# A helical minibinder against gluconokinase

The target is gluconokinase from Sphingomonadaceae, possibly a single domain of it: MSGKIAGHSVAPLAIVVMGVSGSGKSTLGAALAARLDCPFLEGDGFHSAANVAKMREGIALTDADRWPWLDHLGAAMGQAVRQGGVVVAACSALKRAYRERLATATAEPIAFALLDAPLAELARRMGNRPGHYMPPSLLDSQLDTLERPGADEPALTLDSTQGQDRLADAILAWIAQRLAA

The starting binder has 75 residues: MSLLAAIAAFSLRLSSLPDPEEFRPLVEEREERLIEEMRESGEFSEEEIRNARRRMERIARRRERELRRRERRRR

Modelled complex:
């Protein structure tokens, strides 16, 4: 009798690396997915054409703009988990409501890793990034929007000034501890 | 022990391994230890263990390539 039949040897999980623009979530998410040998989903790739146009023009998305995006990303995450047991996604997921919407759409166990950084570091990173310009007012808006996960959420907060290897290691340790208990 | 926890633990242990010259023998030792733990737990079929081994080997090969790239950049 294998544990696969009872489902106990498989622990499905969607892992979302979250944070504001410039926090490094996509780079860390891709590295983490490679370390887990699982798919990586770039959340920005799930936006509608209308949302992409707004973001290119520097126009902030509304919550109404975000709901279809979160539903599409969540559906893809859920499918990946059902197919392979684990997925990593990069998604800003700044509000609790967004995280809840994403969790509902995923319909599989989900956890969030927040890359948290001081404002000065984010402003410095955004000002120096080639091909990725964001007006300082939009960065401030994202930081004002950020609702850090509460103690009741399945989430880990990380200091994004740490090196990528240390950040990935922290998430791996968290996954190992969470699922071993 | 779940499969995801096992894979995460294995990958975490690779992060502490030395430069790429010594990587492969240490990976093999750690891989075999984890496989033995999975087998002794009674929680995994032999098919699941074979799949986990293949997955761990893919992870190890990627990490080895990354370490070799970093070493060339530093030299």
């Amino acid at each position: 009798m294998s544990g696969k039949i009872a489902g106990h040897s498989v622990a499905p999980l969607a892992i979302v690396v979250m944070g504001v623009s410039g926090s490094g979530k996509s780079t860390l998410g891709a590295a983490l997915a490679a370390r887990l040998d699982c798919p990586f989903l770039e959340g920005d790739g799930f936006h509608s054409a209308a949302n992409v146009a707004k973001m290119r023009e520097g126009i902030a998305l509304t919550d109404a703009d975000r709901w279809p995006w979160l539903d599409h990303l969540g559906a893809a995450m859920g499918q990946a988990v059902r197919q392979g047991g684990v997925v990593v996604a990069a998604c800003s997921a700044l509000k609790r409501a967004y995280r809840e919407r994403l969790a509902t759409a995923t319909a599989e166990p989900i956890a969030f890793a927040l890359l948290d950084a001081p404002l000065a570091e984010l402003a410095r990173r955004m000002g120096n990034r080639p091909g990725h310009y964001m007006p300082p007012s939009l960065l401030d808006s994202q930081l004002d929007t950020l609702e850090r996960p509460g103690a009741d959420e399945p989430a880990l907060t990380l200091d994004s000034t740490q090196g990528q290897d240390r950040l990935a290691d922290a998430i791996l340790a968290w996954i190992a501890q969470r699922l071993a208990a | 022990m779940s499969l995801l926890a096992a894979i995460a633990a294995f990958s975490l242990r690779l992060s502490s391994l030395p430069d790429p010259e010594e990587f492969r023998p240490l990976v093999e030792e750690r891989e075999e230890r984890l496989i033995e733990e999975m087998r002794e737990s009674g929680e995994f079929s032999e098919e699941e263990i074979r799949n986990a081994r293949r997955r761990m080997e893919r992870i190890a090969r990627r990490r080895e390539r990354e370490l070799r790239r970093r070493e060339r950049r530093r030299r």

On the target, Leu13, Leu36, Val86, Leu172, Ile175 and Leu179 form a hydrophobic patch, bordered by charged Arg35, Asp37, Asp165 and Asp169. The binder lays its first helix on the patch and its third along the charged rim.

Structures and binding changes here are all computed, with nothing measured in the lab. Each design makes replacements in the incumbent, the best binder so far, and is compared with it.

## Serine 15 to proline, glutamate 48 to aspartate, isoleucine 59 to leucine, arginine 63 to histidine

Ser15 hydrogen-bonds to target Arg35 and Asp169, Ile59 rests on target residues 35–37, and Arg63 pairs with target Asp165. Glu48 has no steady partner. Predicted affinity falls sharply, and no reliable pose emerges. Proline lacks serine's hydroxyl and disrupts helices, making it one plausible culprit.

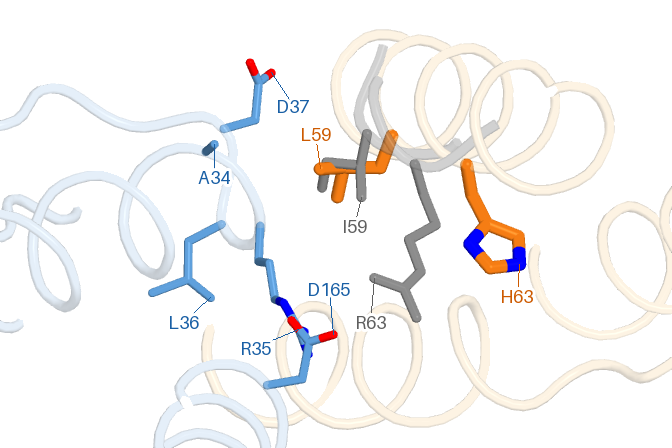
Isoleucine 59 to leucine and arginine 63 to histidine near target Arg35, Asp37 and Asp165, with old side chains gray, new ones orange and target residues blue. In every panel, a dashed line is a polar contact in that particular model; the text follows the consensus of the predictions, so the two can differ.

## Arginine 30 to isoleucine, phenylalanine 44 to leucine

Neither Arg30, in the second helix, nor Phe44, in a loop, steadily touches the target. The modelled interface improves, and this design becomes the incumbent. The new residues make no steady contact either, but binder Ala5 reaches target Ala180, and Arg63 no longer sits close to the like-charged target Arg35. The benefit may be indirect.

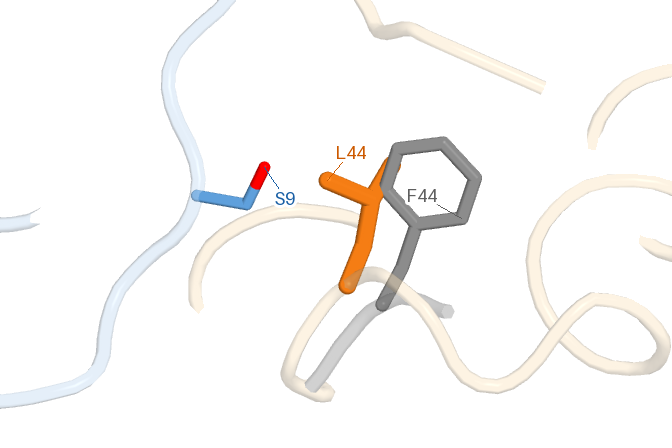
Phenylalanine 44 to leucine beside target Ser9.

## Valine 27 to alanine, glutamate 29 to alanine

Both second-helix residues lack steady target contacts. The design scores below the incumbent. The alanines also stay clear of the target, while Ser15 loses its hydrogen bond to target Asp169. Trimming side chains may loosen the binder's fold.

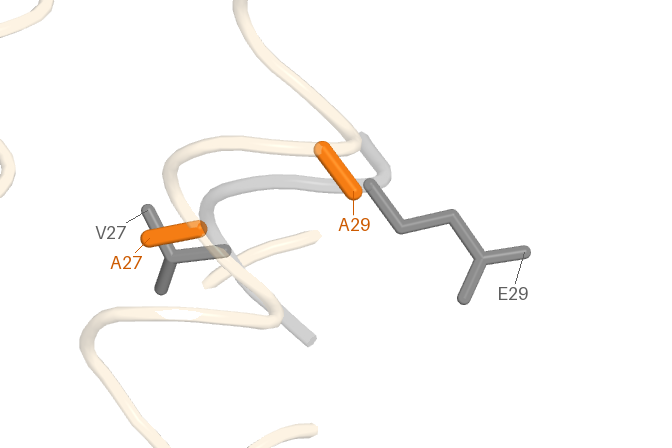
Valine 27 to alanine and glutamate 29 to alanine, with no target residue nearby.

## Serine 11 to alanine, glutamate 48 to glutamine

Ser11 nestles against target Arg35 and Leu172, hydrogen-bonding to the Arg35 backbone, while Glu48 grazes target Ser9. Predicted affinity is about unchanged, so the incumbent stays. Alanine keeps the packing without the hydrogen bond, suggesting that the hydroxyl is dispensable.

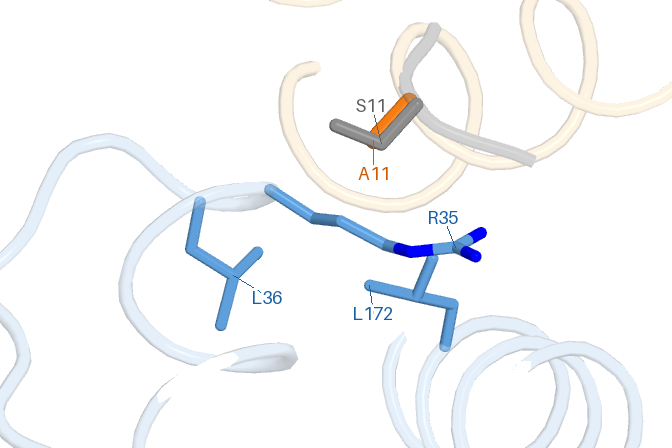
Serine 11 to alanine beside target Arg35, Leu36 and Leu172.

## Leucine 4 to phenylalanine, alanine 5 to arginine, serine 11 to aspartate, arginine 62 to glutamine

Leu4 sits among target Leu13, Val86, Ile175 and Leu179. Ala5 meets target Leu179 and Ala180, Ser11 target Arg35 and Leu172, and Arg62 target Ala34. The combination is computed to be strongly unfavorable, with no dependable placement. Added bulk and charge probably suit this greasy surface poorly.

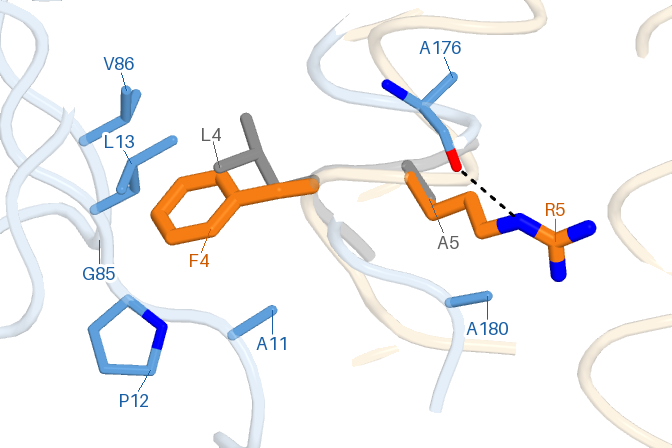
Leucine 4 to phenylalanine and alanine 5 to arginine near target Leu13, Val86 and Ala180.

## Alanine 5 to glycine, arginine 55 to glycine

Ala5 touches target Leu179 and Ala180, while Arg55 hydrogen-bonds to the target backbone at Leu36 and Asp37. This is a much poorer predicted binder. Both glycines only skim the target, and binder Ala8 and Ile59 lose some packing. Glycine removes contacts and may also weaken both helices.

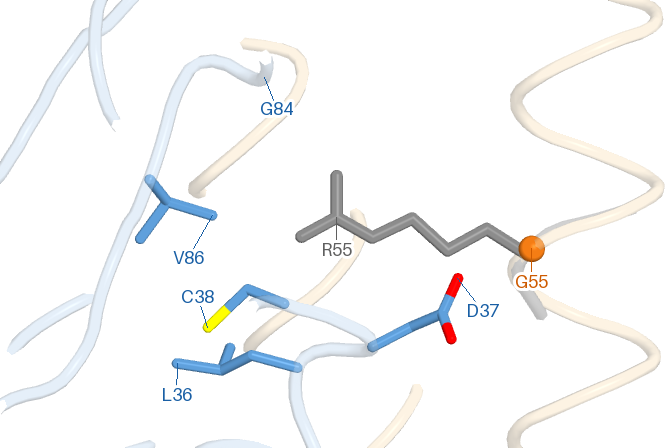
Arginine 55 to glycine near target Leu36, Asp37 and Gly84.

## Serine 11 to alanine, aspartate 19 to asparagine, leucine 26 to glutamate, glutamate 48 to glutamine

Ser11 again starts against target Arg35 and Leu172, and Glu48 just brushes the target. Asp19 and Leu26 have no steady partners. Predicted affinity rises, and all four replacements carry forward. Ala11 keeps its packing. Since the replacements at 11 and 48 were neutral as a pair, those at 19 and 26 probably contribute, though the contacts do not show how.

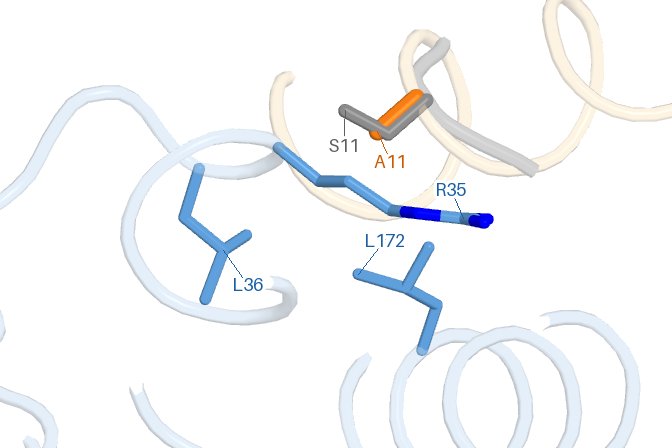
Serine 11 to alanine among target Arg35, Leu36 and Leu172.

## Isoleucine 7 to glycine

Ile7, on the first helix, leans on target Leu36. The modelled interface deteriorates severely, leaving no trustworthy pose. This lone replacement shows that the position matters, probably for hydrophobic packing, helix stability or both.

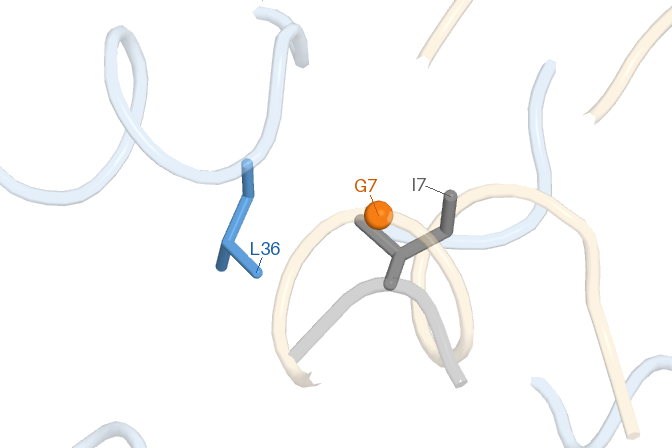
Isoleucine 7 to glycine beside target Leu36, overlaid on the earlier design's pose.

## Glutamate 22 to threonine

Glu22, in the second helix, has no steady target contact. The replacement is computed to be favorable and gives us a new incumbent. Threonine removes a negative charge but finds no partner, so contacts leave the gain unexplained.

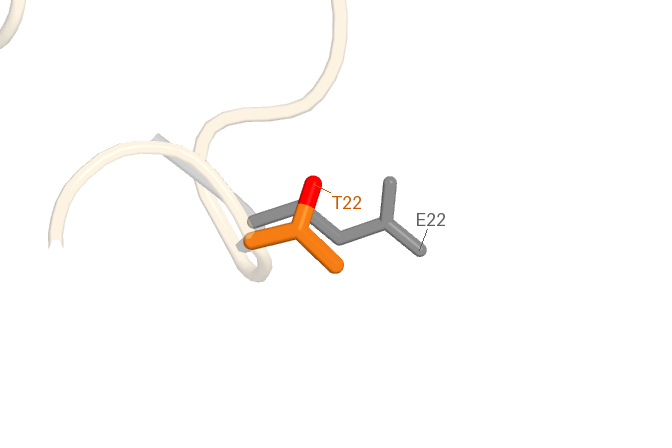
Glutamate 22 to threonine, with no target residue nearby.

## Alanine 11 to serine, leucine 44 to valine, arginine 58 to leucine, arginine 70 to alanine

Ala11 lies against target Arg35 and Leu172, and Leu44 against target Ser9. Arg58 and Arg70 form salt bridges with target Asp37 and Asp165, respectively. The design scores far below the incumbent. Serine hydrogen-bonds to target Arg35, but both bridges vanish, as does binder Arg62's bridge to Asp37. Serine was tolerated earlier, so lost charge pairing is the likelier cause.

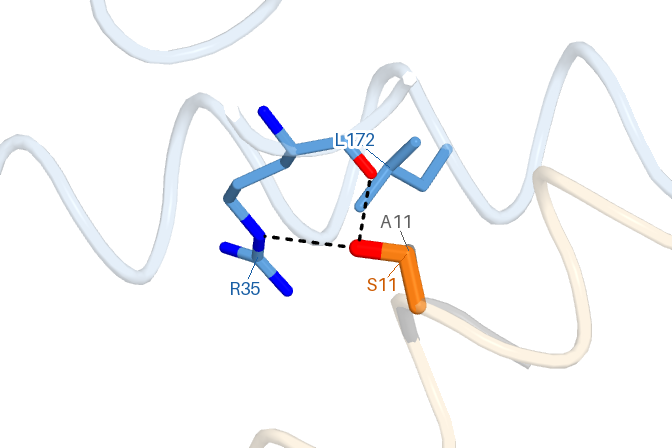
Alanine 11 to serine beside target Arg35 and Leu172.

## Alanine 9 to lysine, alanine 11 to arginine

Binder Ala9 grazes target Ala176, and binder Ala11 fits against target Arg35 and Leu172. Predicted affinity falls steeply, and the binder finds no convincing position. Arginine at 11 would plausibly crowd that spot and repel target Arg35, though the lysine may share the blame.

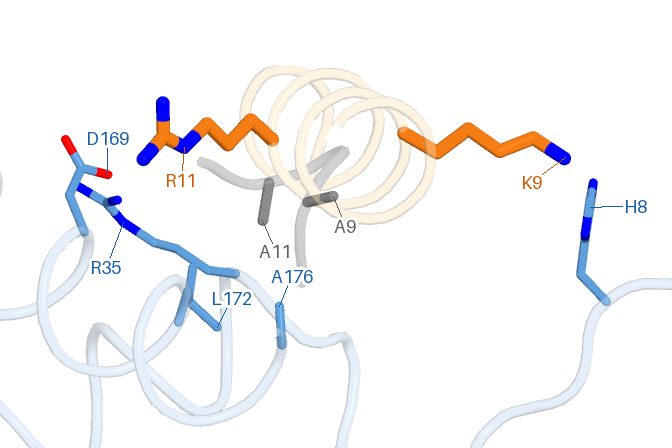
Alanine 11 to arginine and alanine 9 to lysine near target Arg35, Leu172 and Ala176.

## Leucine 44 to alanine, isoleucine 59 to valine, arginine 62 to lysine, arginine 70 to glutamine

Leu44 meets target Ser9, and Ile59 covers target residues 35–37. Arg62 engages target Ala34 and Asp37, and Arg70 pairs with target Asp165. The result is a far poorer predicted binder. Valine retains only target Arg35, and the salt bridges from 62 and 70 disappear. Even lysine, despite its charge, seems unable to reproduce arginine's contacts here.

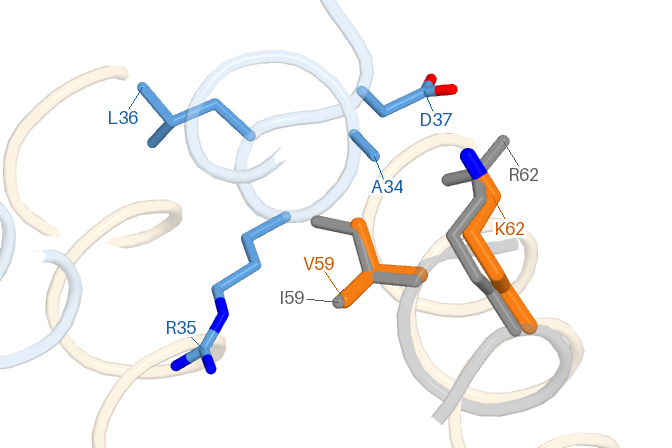
Isoleucine 59 to valine and arginine 62 to lysine along target Ala34 through Asp37.

## Leucine 4 to alanine, alanine 9 to valine, glutamate 43 to glutamine, arginine 70 to phenylalanine

Leu4 fills the hydrophobic patch, and Ala9 brushes target Ala176. Glu43 makes a backbone hydrogen bond with target Ser9, and Arg70 pairs with target Asp165. The modelled interface deteriorates greatly. Ala4 reaches only target Leu13, and both polar links are lost. Val9 now presses on target Ala176, apparently too little to compensate.

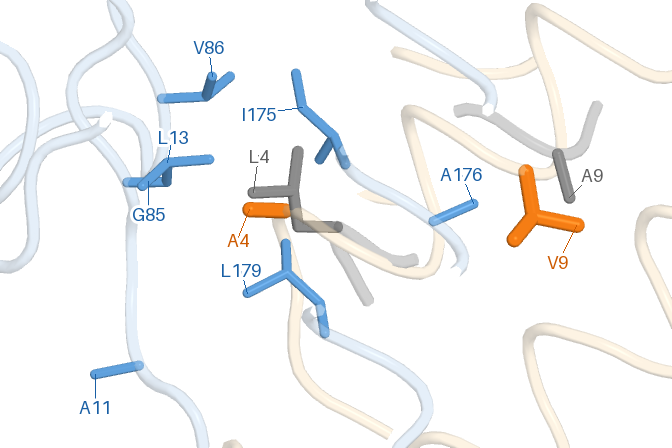
Leucine 4 to alanine and alanine 9 to valine near target Leu13, Val86 and Ala176.

## Leucine 4 to phenylalanine, alanine 11 to arginine

Leu4 occupies the patch, and Ala11 adjoins target Arg35 and Leu172. The pair is computed to be highly unfavorable, yielding no reliable pose. Both larger side chains could prop the first helix away from the target, but neither is tested alone.

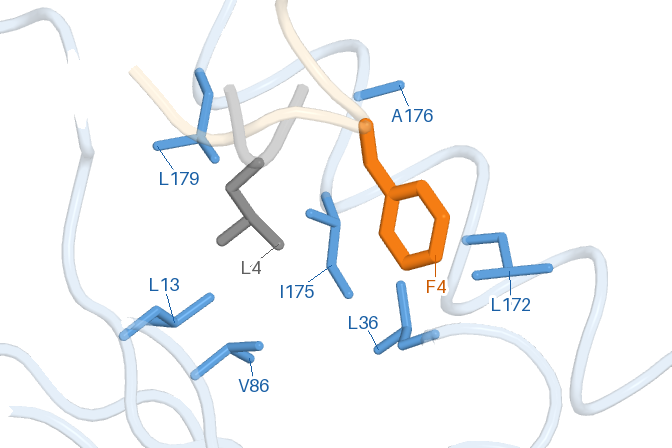
Leucine 4 to phenylalanine near target Leu13, Val86 and Ile175, overlaid on the earlier design's pose.

## Leucine 4 to valine, leucine 12 to proline, arginine 55 to valine, isoleucine 59 to proline

Leu4 sits in the patch, and Leu12 lies on target Asp169, Leu172 and Ala173. Arg55 and Ile59 both contact target Leu36 and Asp37. This design scores far below the incumbent and has no credible placement. A proline in each contacting helix probably distorts the binding face, obscuring the valines' effects.

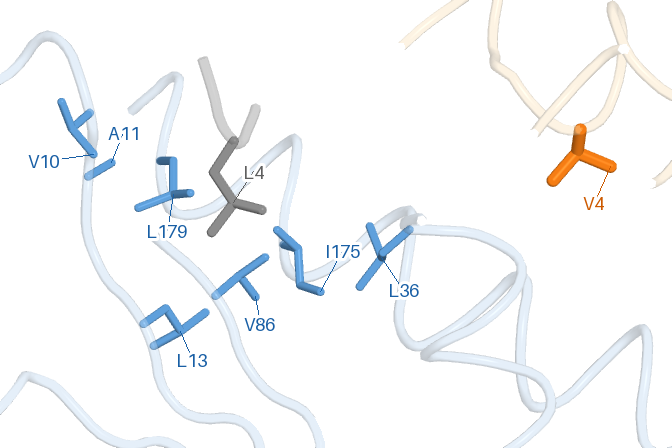
Leucine 4 to valine near target Leu13, Val86 and Leu179, overlaid on the earlier design's pose.

## Leucine 4 to methionine, alanine 11 to glycine

Leu4 spans the patch, while Ala11 touches target Arg35 and Leu172. Predicted affinity falls a long way. Methionine meets target Val10 and Val86 but misses Leu13, Ile175 and Leu179, and glycine scarcely reaches target Leu172. The first helix appears less well seated.

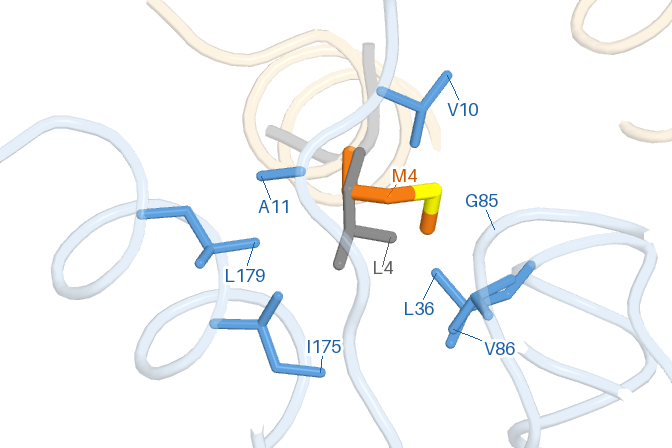
Leucine 4 to methionine near target Val10, Val86 and Ile175.

## Leucine 4 to methionine, leucine 44 to isoleucine, arginine 55 to lysine, isoleucine 59 to valine

Leu4 rests in the patch, Leu44 on target Ser9, Arg55 on target Leu36 and Asp37, and Ile59 on target residues 35–37. The modelled interface deteriorates badly. Methionine again misses target Ile175 and Leu179, and valine keeps only target Leu36. Ile44 shifts to target Val10, while Lys55 hydrogen-bonds to the target's Asp37 backbone. Similar chemistry seems insufficient without matching shape.

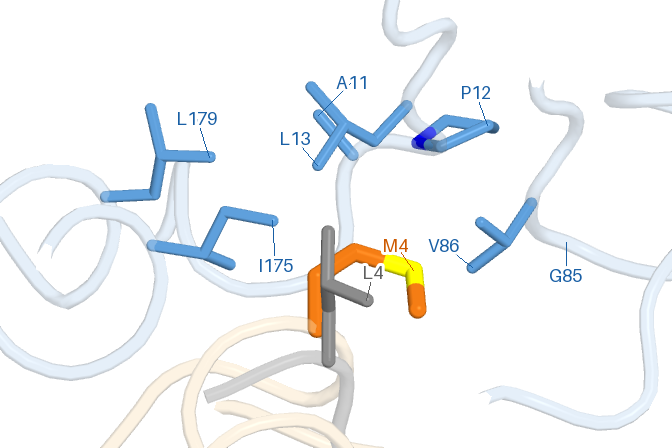
Leucine 4 to methionine near target Leu13, Val86 and Leu179.

## What this target wants

The best design, from glutamate 22 to threonine, is a far better predicted binder than the start and has a confidently modelled interface: MSLLAAIAAFALRLSSLPNPETFRPEVEEIEERLIEEMRESGELSEEQIRNARRRMERIARRRERELRRRERRRR

It carries Ala11, Asn19, Thr22, Glu26, Ile30, Leu44 and Gln48. Most of these make no steady target contact, so the gains appear largely indirect.

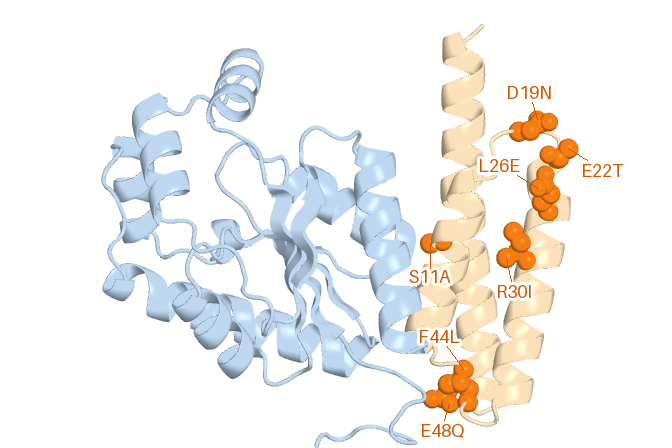
The final complex, with the target pale blue, the binder pale orange and side chains changed from the start as orange spheres.

On the binder's first helix, the predictions favor leucine at 4 for the hydrophobic patch, isoleucine at 7 against target Leu36 and leucine at 12 against target Leu172. Alanines at 5 and 8 allow close packing, position 11 accepts alanine or serine, and Ser15 hydrogen-bonds to target Asp169.

Along the rim, they favor isoleucine at 59, arginines at 55, 58 and 62 around target Asp37, and arginine at 70 for target Asp165. Binder Glu43 and Leu44 add loop contacts with target Ser9.

They disfavor glycine or proline in the contacting helices, resizing Leu4, bulk or charge at 11, and removing the rim arginines. Apart from isoleucine 7 to glycine, these warnings come from combined replacements, so each position's share remains uncertain.